User: The target is a divergent AAA domain-containing protein from Bacteroidota.

Target sequence: MEDVVAKTIAGFMNTRGGNLFIGIDDEGKPLGLVENYRCLKKPGRDGFEQYIMQLISTKLGTNYCSLVDVSFYQIEGLDVCHLEIKHAHSPVYLHQDDRSHFYIRTGNGTRELDIPEALNYIEENLNGR

Starting nanobody, numbered sequentially along the chain: QVQLQESGGGLVQAGGSLRLSCAASGSGFKVGHGGWYRQAPGKEREFVAAIFAGNGKLYADSVKGRFTISRDNAKNTVYLQMNSLKPEDTAVYYCAVSLDPFYDFEYWGQGTQVTVSS

Predicted complex (target, then binder):
């Protein structure tokens, strides 16, 4: 679960930004965040927000935390977390297992680019000069 | 491809009502879920409301109880009913939609101005 959230955030930052709702299933039905909260050292919304920010700091870099706004809402008494993600003006890499990975959003999915693909994409889209 | 047409904005006095419409068109496109965002002059765009395929609805705290989001699947249209309008609601309102009910809003409208005079 952590890997999917981190990849998705990085992909949005490398493309045009976007919005992610956590606590909703693939069919748009509310799941809530109760199970997510139980895994946290500090349960609840504040702990979940701290978890998201820690994930960004650790996997992407501390300077990207400001590109993500975290809000909480309820559907049918179940918490839903809304991440509003701004695009970055430079490439955002996901760091995992002593390797860096580059993700983009394509349609409704997140795709990893290999090195030649990533270099071409960065040159065409993220290098503002 | 996919095009969104917002309508229903305009000038209204405080306490009044407006209904925004967002009609989605395109080859085979069906709204999975829809949302409304707004941006006041000099401010960042903020979330207003969302409606999911399962008819779950989310509202920003600032509009809860006054605004109602809805959808008409036959018309491929998302609505925002705005009641008890306040000057603080003055903004450009943007419709956002997605093909799938659980992914980011991929398509955005051009925006419609709502101005609430005191």

Reply: Every structure and change in binding described here is a model's prediction, not a laboratory measurement.

User: Round 1 makes F52N in the nanobody's CDR2 and P101D in CDR3. What happens?

Reply: The parent has no reliable docked position, so neither old residue has known contacts. Predicted affinity is lower. The variant cannot be placed reliably either, leaving the drop unexplained.

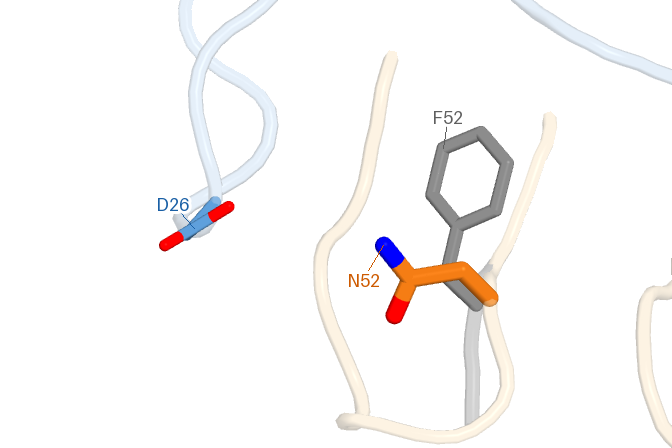
F52N near target D26, with the old binder overlaid on the new pose; close-ups show old side chains in gray, new ones in orange and target residues in blue. The close-ups each come from a single predicted structure, whose polar contacts are dashed; the text counts only contacts that most of the models share.

User: Round 2 tries L58Y in CDR2 and Y103K in CDR3, again without known contacts.

Reply: The predicted effect is negative. The pose stays uncertain, and the starting design remains the parent.

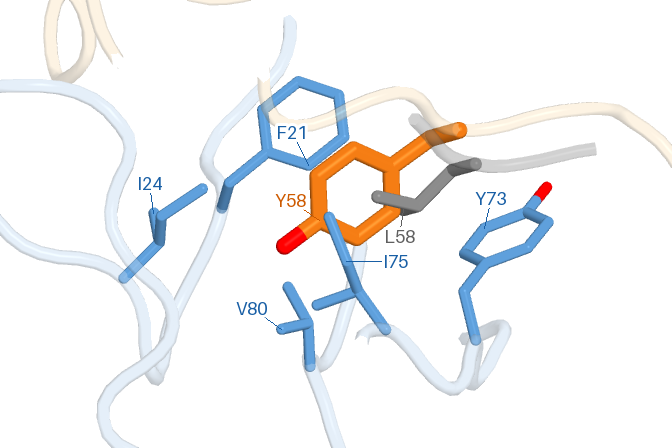
L58Y with target F21, I24, Y73, I75 and V80.

User: What about F52R with L58F in round 3?

Reply: With the old contacts still unknown, this pair is computed to be unfavorable. No dependable pose shows why, and it is dropped.

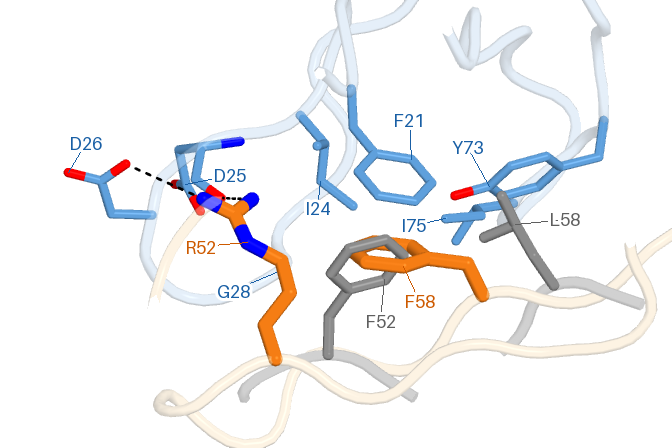
F52R and L58F with target F21, I24, D26, Y73 and I75.

User: Round 4 replaces two CDR3 aspartates, with D100S and D104R.

Reply: Neither has an assignable partner in the parent. The variant is less likely to bind, by the model. The loop becomes more positive, but without a trustworthy pose, charge is only a possible cause.

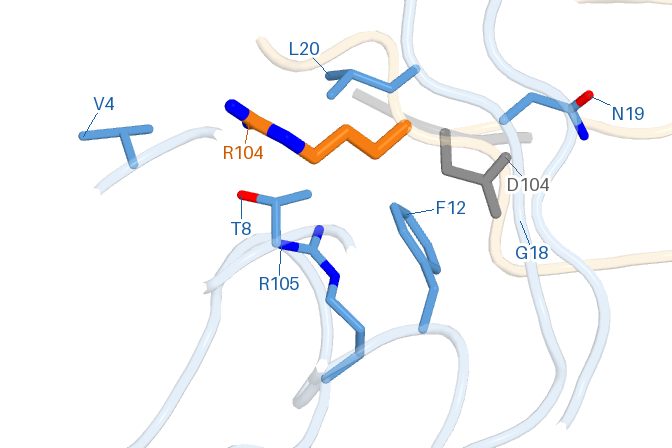
D104R with target F12, N19, L20 and R105.

User: And round 5, F52M with K57W in CDR2?

Reply: Their old contacts are likewise undefined, and predicted affinity falls. The docking remains too uncertain to interpret.

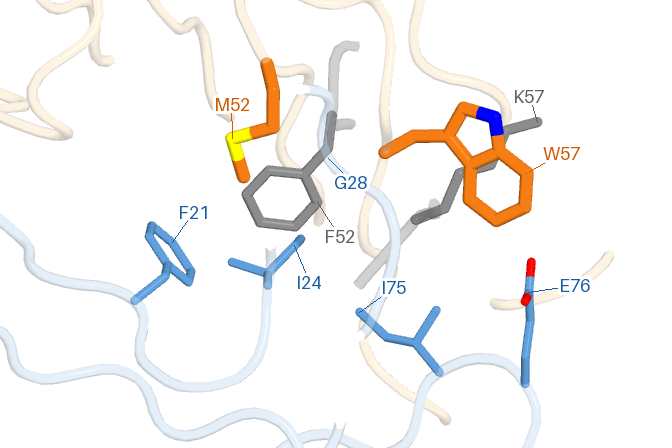
F52M and K57W with target F21, I24, G28, I75 and E76.

User: Round 6 pairs K57W with L58W, on the same unplaced parent.

Reply: The two tryptophans are computed to be unfavorable. The added aromatic surface yields no settled pose, so the parent stands.

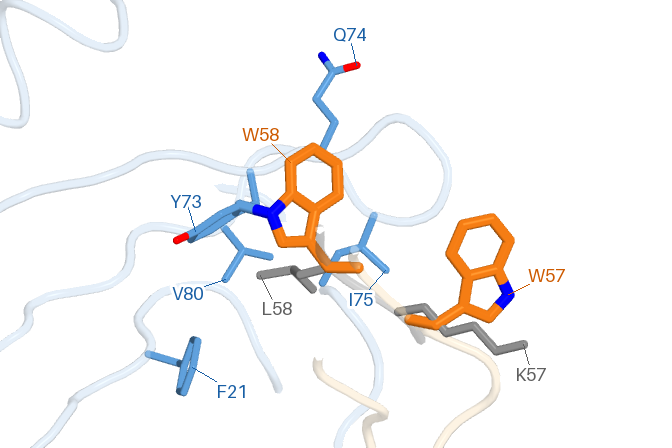
K57W and L58W with target F21, Y73, Q74, I75 and V80.

User: Round 7 makes N55G in CDR2 and F102P in CDR3, where the old contacts are also unknown.

Reply: Predicted affinity is higher, and this becomes the parent. The nanobody now docks in a defined position, though neither new residue touches the target consistently. Glycine permits tight turns and proline restricts the backbone, so either may help by shaping its loop.

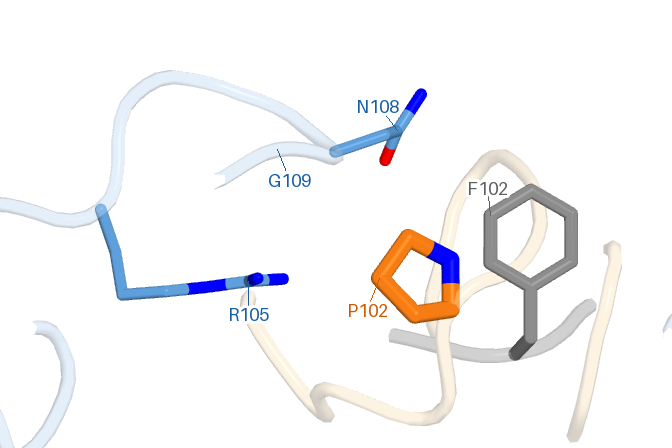
F102P with target R105, N108 and G109, with the old binder overlaid on the new pose.

User: Round 8 tries P101R and Y103S. In the parent, P101 rests against target D26 and Y103 against target I24.

Reply: Predicted affinity is about the same, so the parent stays. S103 lies against target L20 and F21, while binder P102 gains contact with target I24, D26 and G28. R101, however, approaches the target's positively charged R105. Repulsion may offset the new packing.

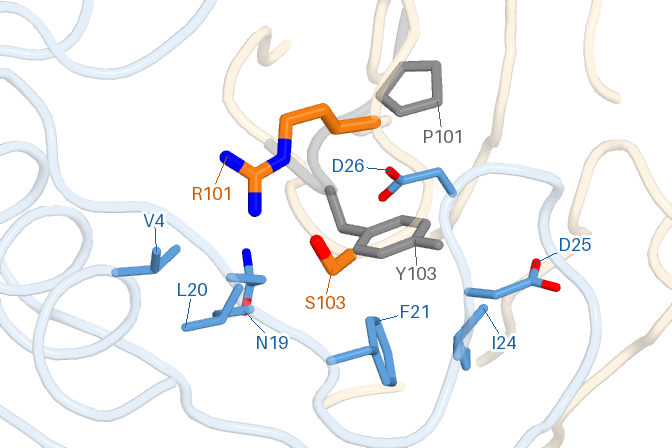
P101R and Y103S with target L20, F21, I24 and D26.

User: Round 9 is Y103A with F105A. Y103 touches target I24, and F105, also in CDR3, covers target N19 and F21.

Reply: The predicted effect is negative, and the defined pose disappears. Since a small serine is tolerated at 103 in round 8, losing the F105 ring is the likelier cause, though the pair does not prove it.

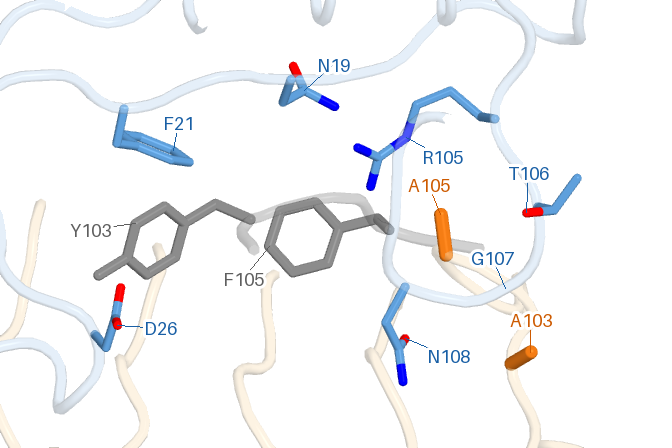
Y103A and F105A, overlaid on the parent's pose, with target N19, F21, D26 and R105.

User: Round 10 combines L58W and F105T. L58 sits against target F21, Y73 and I75, and F105 against target N19 and F21.

Reply: This variant is far less likely to bind, by the model, and has no reliable placement. Tryptophan may crowd a hydrophobic patch that suits leucine, while threonine cannot cover target F21 as a ring does. Either could be responsible.

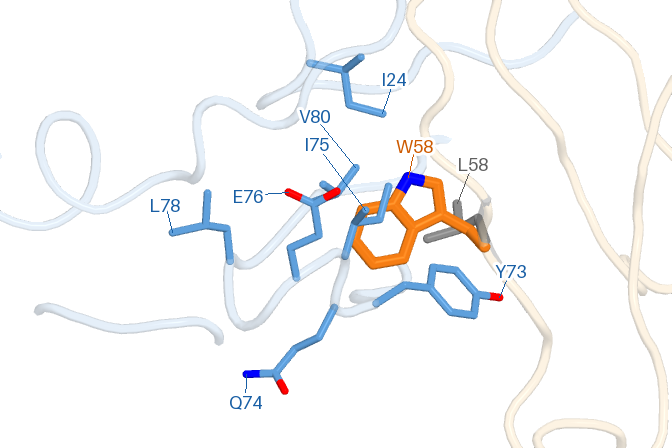
L58W, overlaid on the parent's pose, with target Y73, Q74, I75 and V80.

User: Round 11 makes G54R and Y59F. The G54 backbone hydrogen-bonds to the backbone of target E27, while Y59 only grazes target Y73.

Reply: Predicted affinity is much lower, and the docking becomes uncertain. Arginine might seem suited to the target's acidic loop, but replacing glycine may distort the turn that makes that bond. A role for the lost tyrosine hydroxyl cannot be excluded.

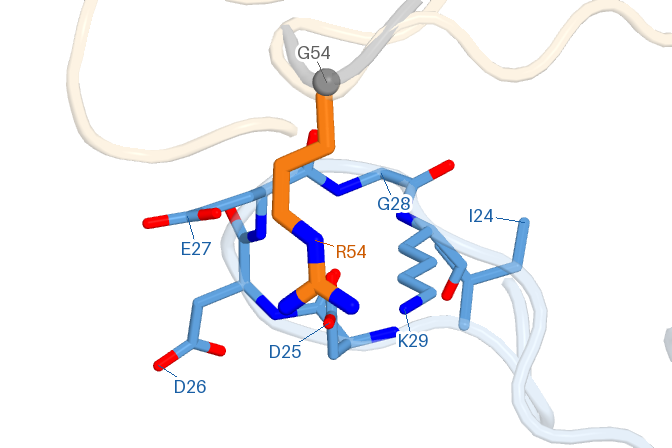
G54R, overlaid on the parent's pose, with target D25, D26, E27 and K29.

User: Round 12 brings A53R and P101N. A53 brushes target E27, and P101 lies against target D26.

Reply: The pair is computed to be favorable and is carried forward. R53 still only brushes E27, while N101 now meets target N108. Binder P102 gains target I24 and D26, and framework E44 reaches target K86. Binder G54 loses its bond to E27, and binder E106 leaves target G107. A neutral, polar residue at 101 may let CDR3 settle better, but its share is not isolated.

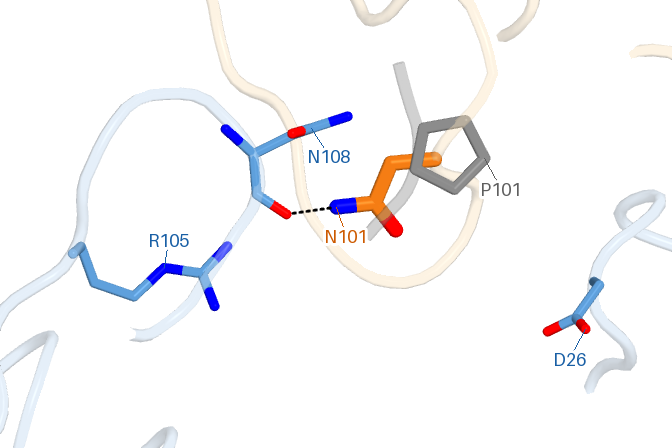
P101N with target D26, R105 and N108.

User: Round 13 tries F52G and K57S. F52 nestles among target F21, I24, G28 and I75, and K57 lightly contacts target Q74 and I75.

Reply: The predicted effect is strongly negative, with no dependable pose left. Glycine removes a ring from a largely hydrophobic site, which probably matters more than shortening the peripheral lysine.

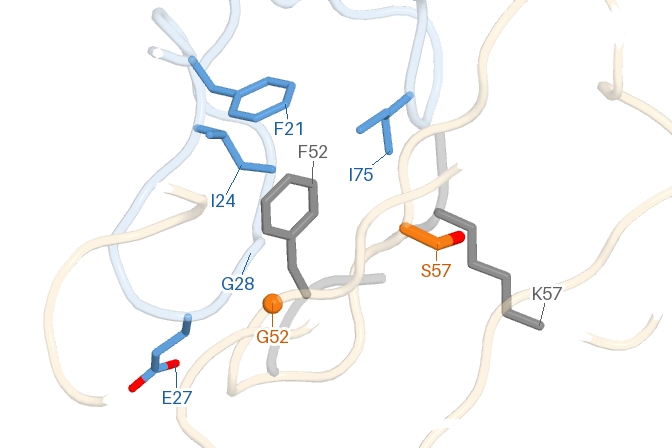
F52G and K57S with target F21, I24, E27, G28 and I75.

User: Round 14 makes H33N in CDR1 and Y103F. H33 skims target E27 and G28. Y103 now shares a backbone hydrogen bond with target F21, and lies along target I24, D25 and D26, hydrogen-bonding to their backbone and the D26 side chain.

Reply: Predicted affinity is much higher, making this the new parent. N33 has no lasting target contact. F103 keeps the F21 bond and rests on D25 and D26, without tyrosine's other hydrogen bonds. Binder R53 sits more firmly against target E27, and the binder's F105 backbone bonds to target N19, which framework Y37 leaves. Removing the hydroxyl or the histidine may let the loops seat better, but the contacts do not fully explain so large a gain.

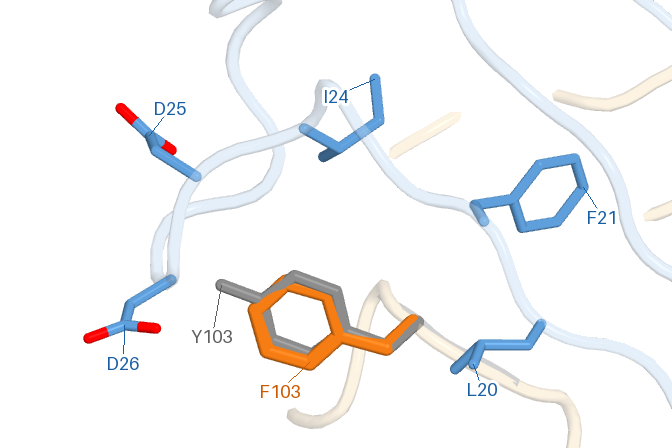
Y103F with target L20, F21, I24, D25 and D26.

User: Round 15 is G56S with P102L. G56 is in faint contact with target I75, and P102 fits against target I24, D26 and G28.

Reply: The pair is computed to be strongly unfavorable. S56 presses against I75, but L102 has no consistent partner. Binder L58 loses target Q74 and V80, and binder D104 loses target N19. Binder Y37 and G54 regain their contacts with target N19 and E27, evidently without compensating. Proline's fit and rigidity may be what holds CDR3 in place, although serine could also disturb CDR2.

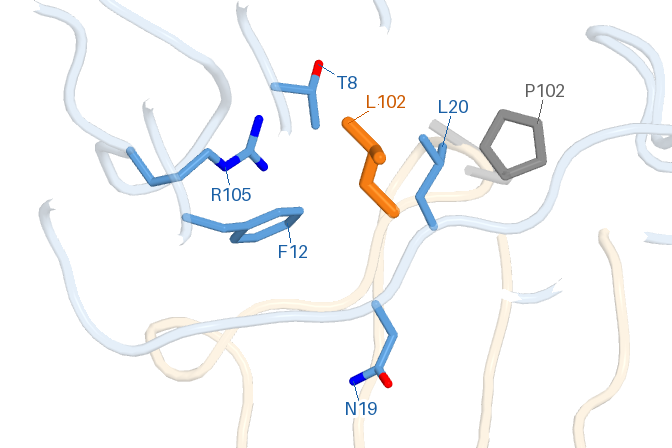
P102L with target T8, F12, N19, L20 and R105, with the old binder overlaid on the new pose.

User: Round 16 tries F52Y and R53T. F52 contacts target F21, I24, G28 and I75, and R53 leans on target E27.

Reply: By the model, binding is far less likely, and the variant cannot be placed with confidence. Tyrosine may force a hydroxyl into a snug nonpolar site, while threonine gives up arginine's reach and charge beside the acidic loop. Both are discarded.

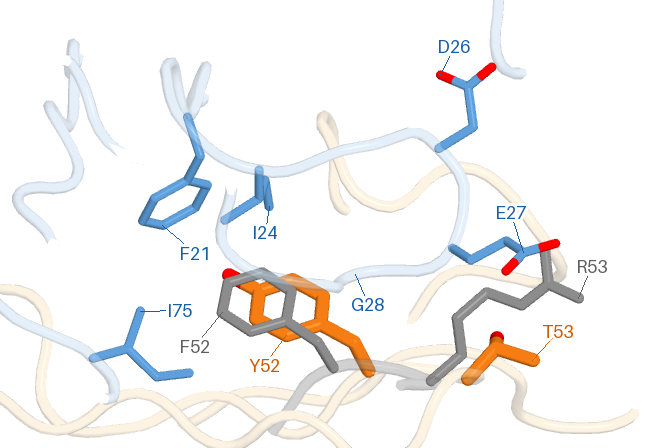
F52Y and R53T with target F21, I24, E27, G28 and I75.

User: Which design is best overall?

Reply: The round 14 design, carrying H33N, A53R, N55G, P101N, F102P and Y103F. It has a confidently modelled interface and far higher predicted affinity than the start.

Its sequence: QVQLQESGGGLVQAGGSLRLSCAASGSGFKVGNGGWYRQAPGKEREFVAAIFRGGGKLYADSVKGRFTISRDNAKNTVYLQMNSLKPEDTAVYYCAVSLDNPFDFEYWGQGTQVTVSS

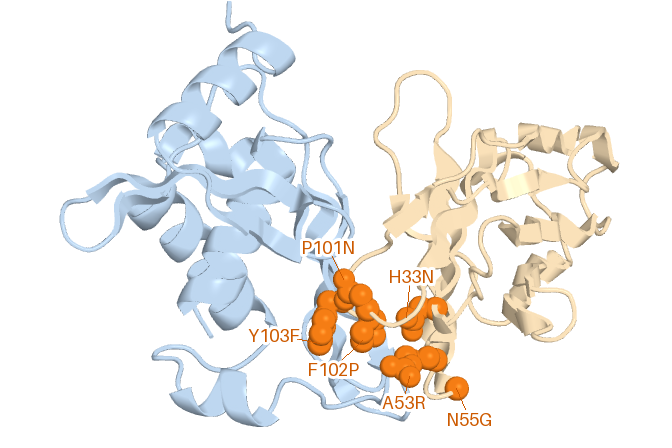
The whole final complex, with the target in pale blue, the binder in pale orange and side chains that differ from the start as orange spheres.

User: What does this target want from a binder?

Reply: The predictions favor hydrophobic cover for the strand surface around target F21, Y73 and I75, supplied by binder F47, F52, L58 and F105. They favor a CDR3 that hydrogen-bonds through its backbone to target F21 and N19, with proline at 102 and phenylalanine at 103 against the target's I24 to G28 loop. Small glycines at binder 54 to 56 appear to suit CDR2.

Around this core, the model favors complementary polar groups. Binder E44, R45 and D104 form salt bridges with target K86, E84 and R105, respectively, and binder R53 lies beside target E27. Binder Y37 hydrogen-bonds to target H82, and binder N101 and E106 to target N108.

The predictions argue against replacing F52, putting an aromatic at 58, shrinking F105, swapping P102 for leucine or placing positive charge near target R105. Because every substitution comes paired with another, these preferences remain inferences.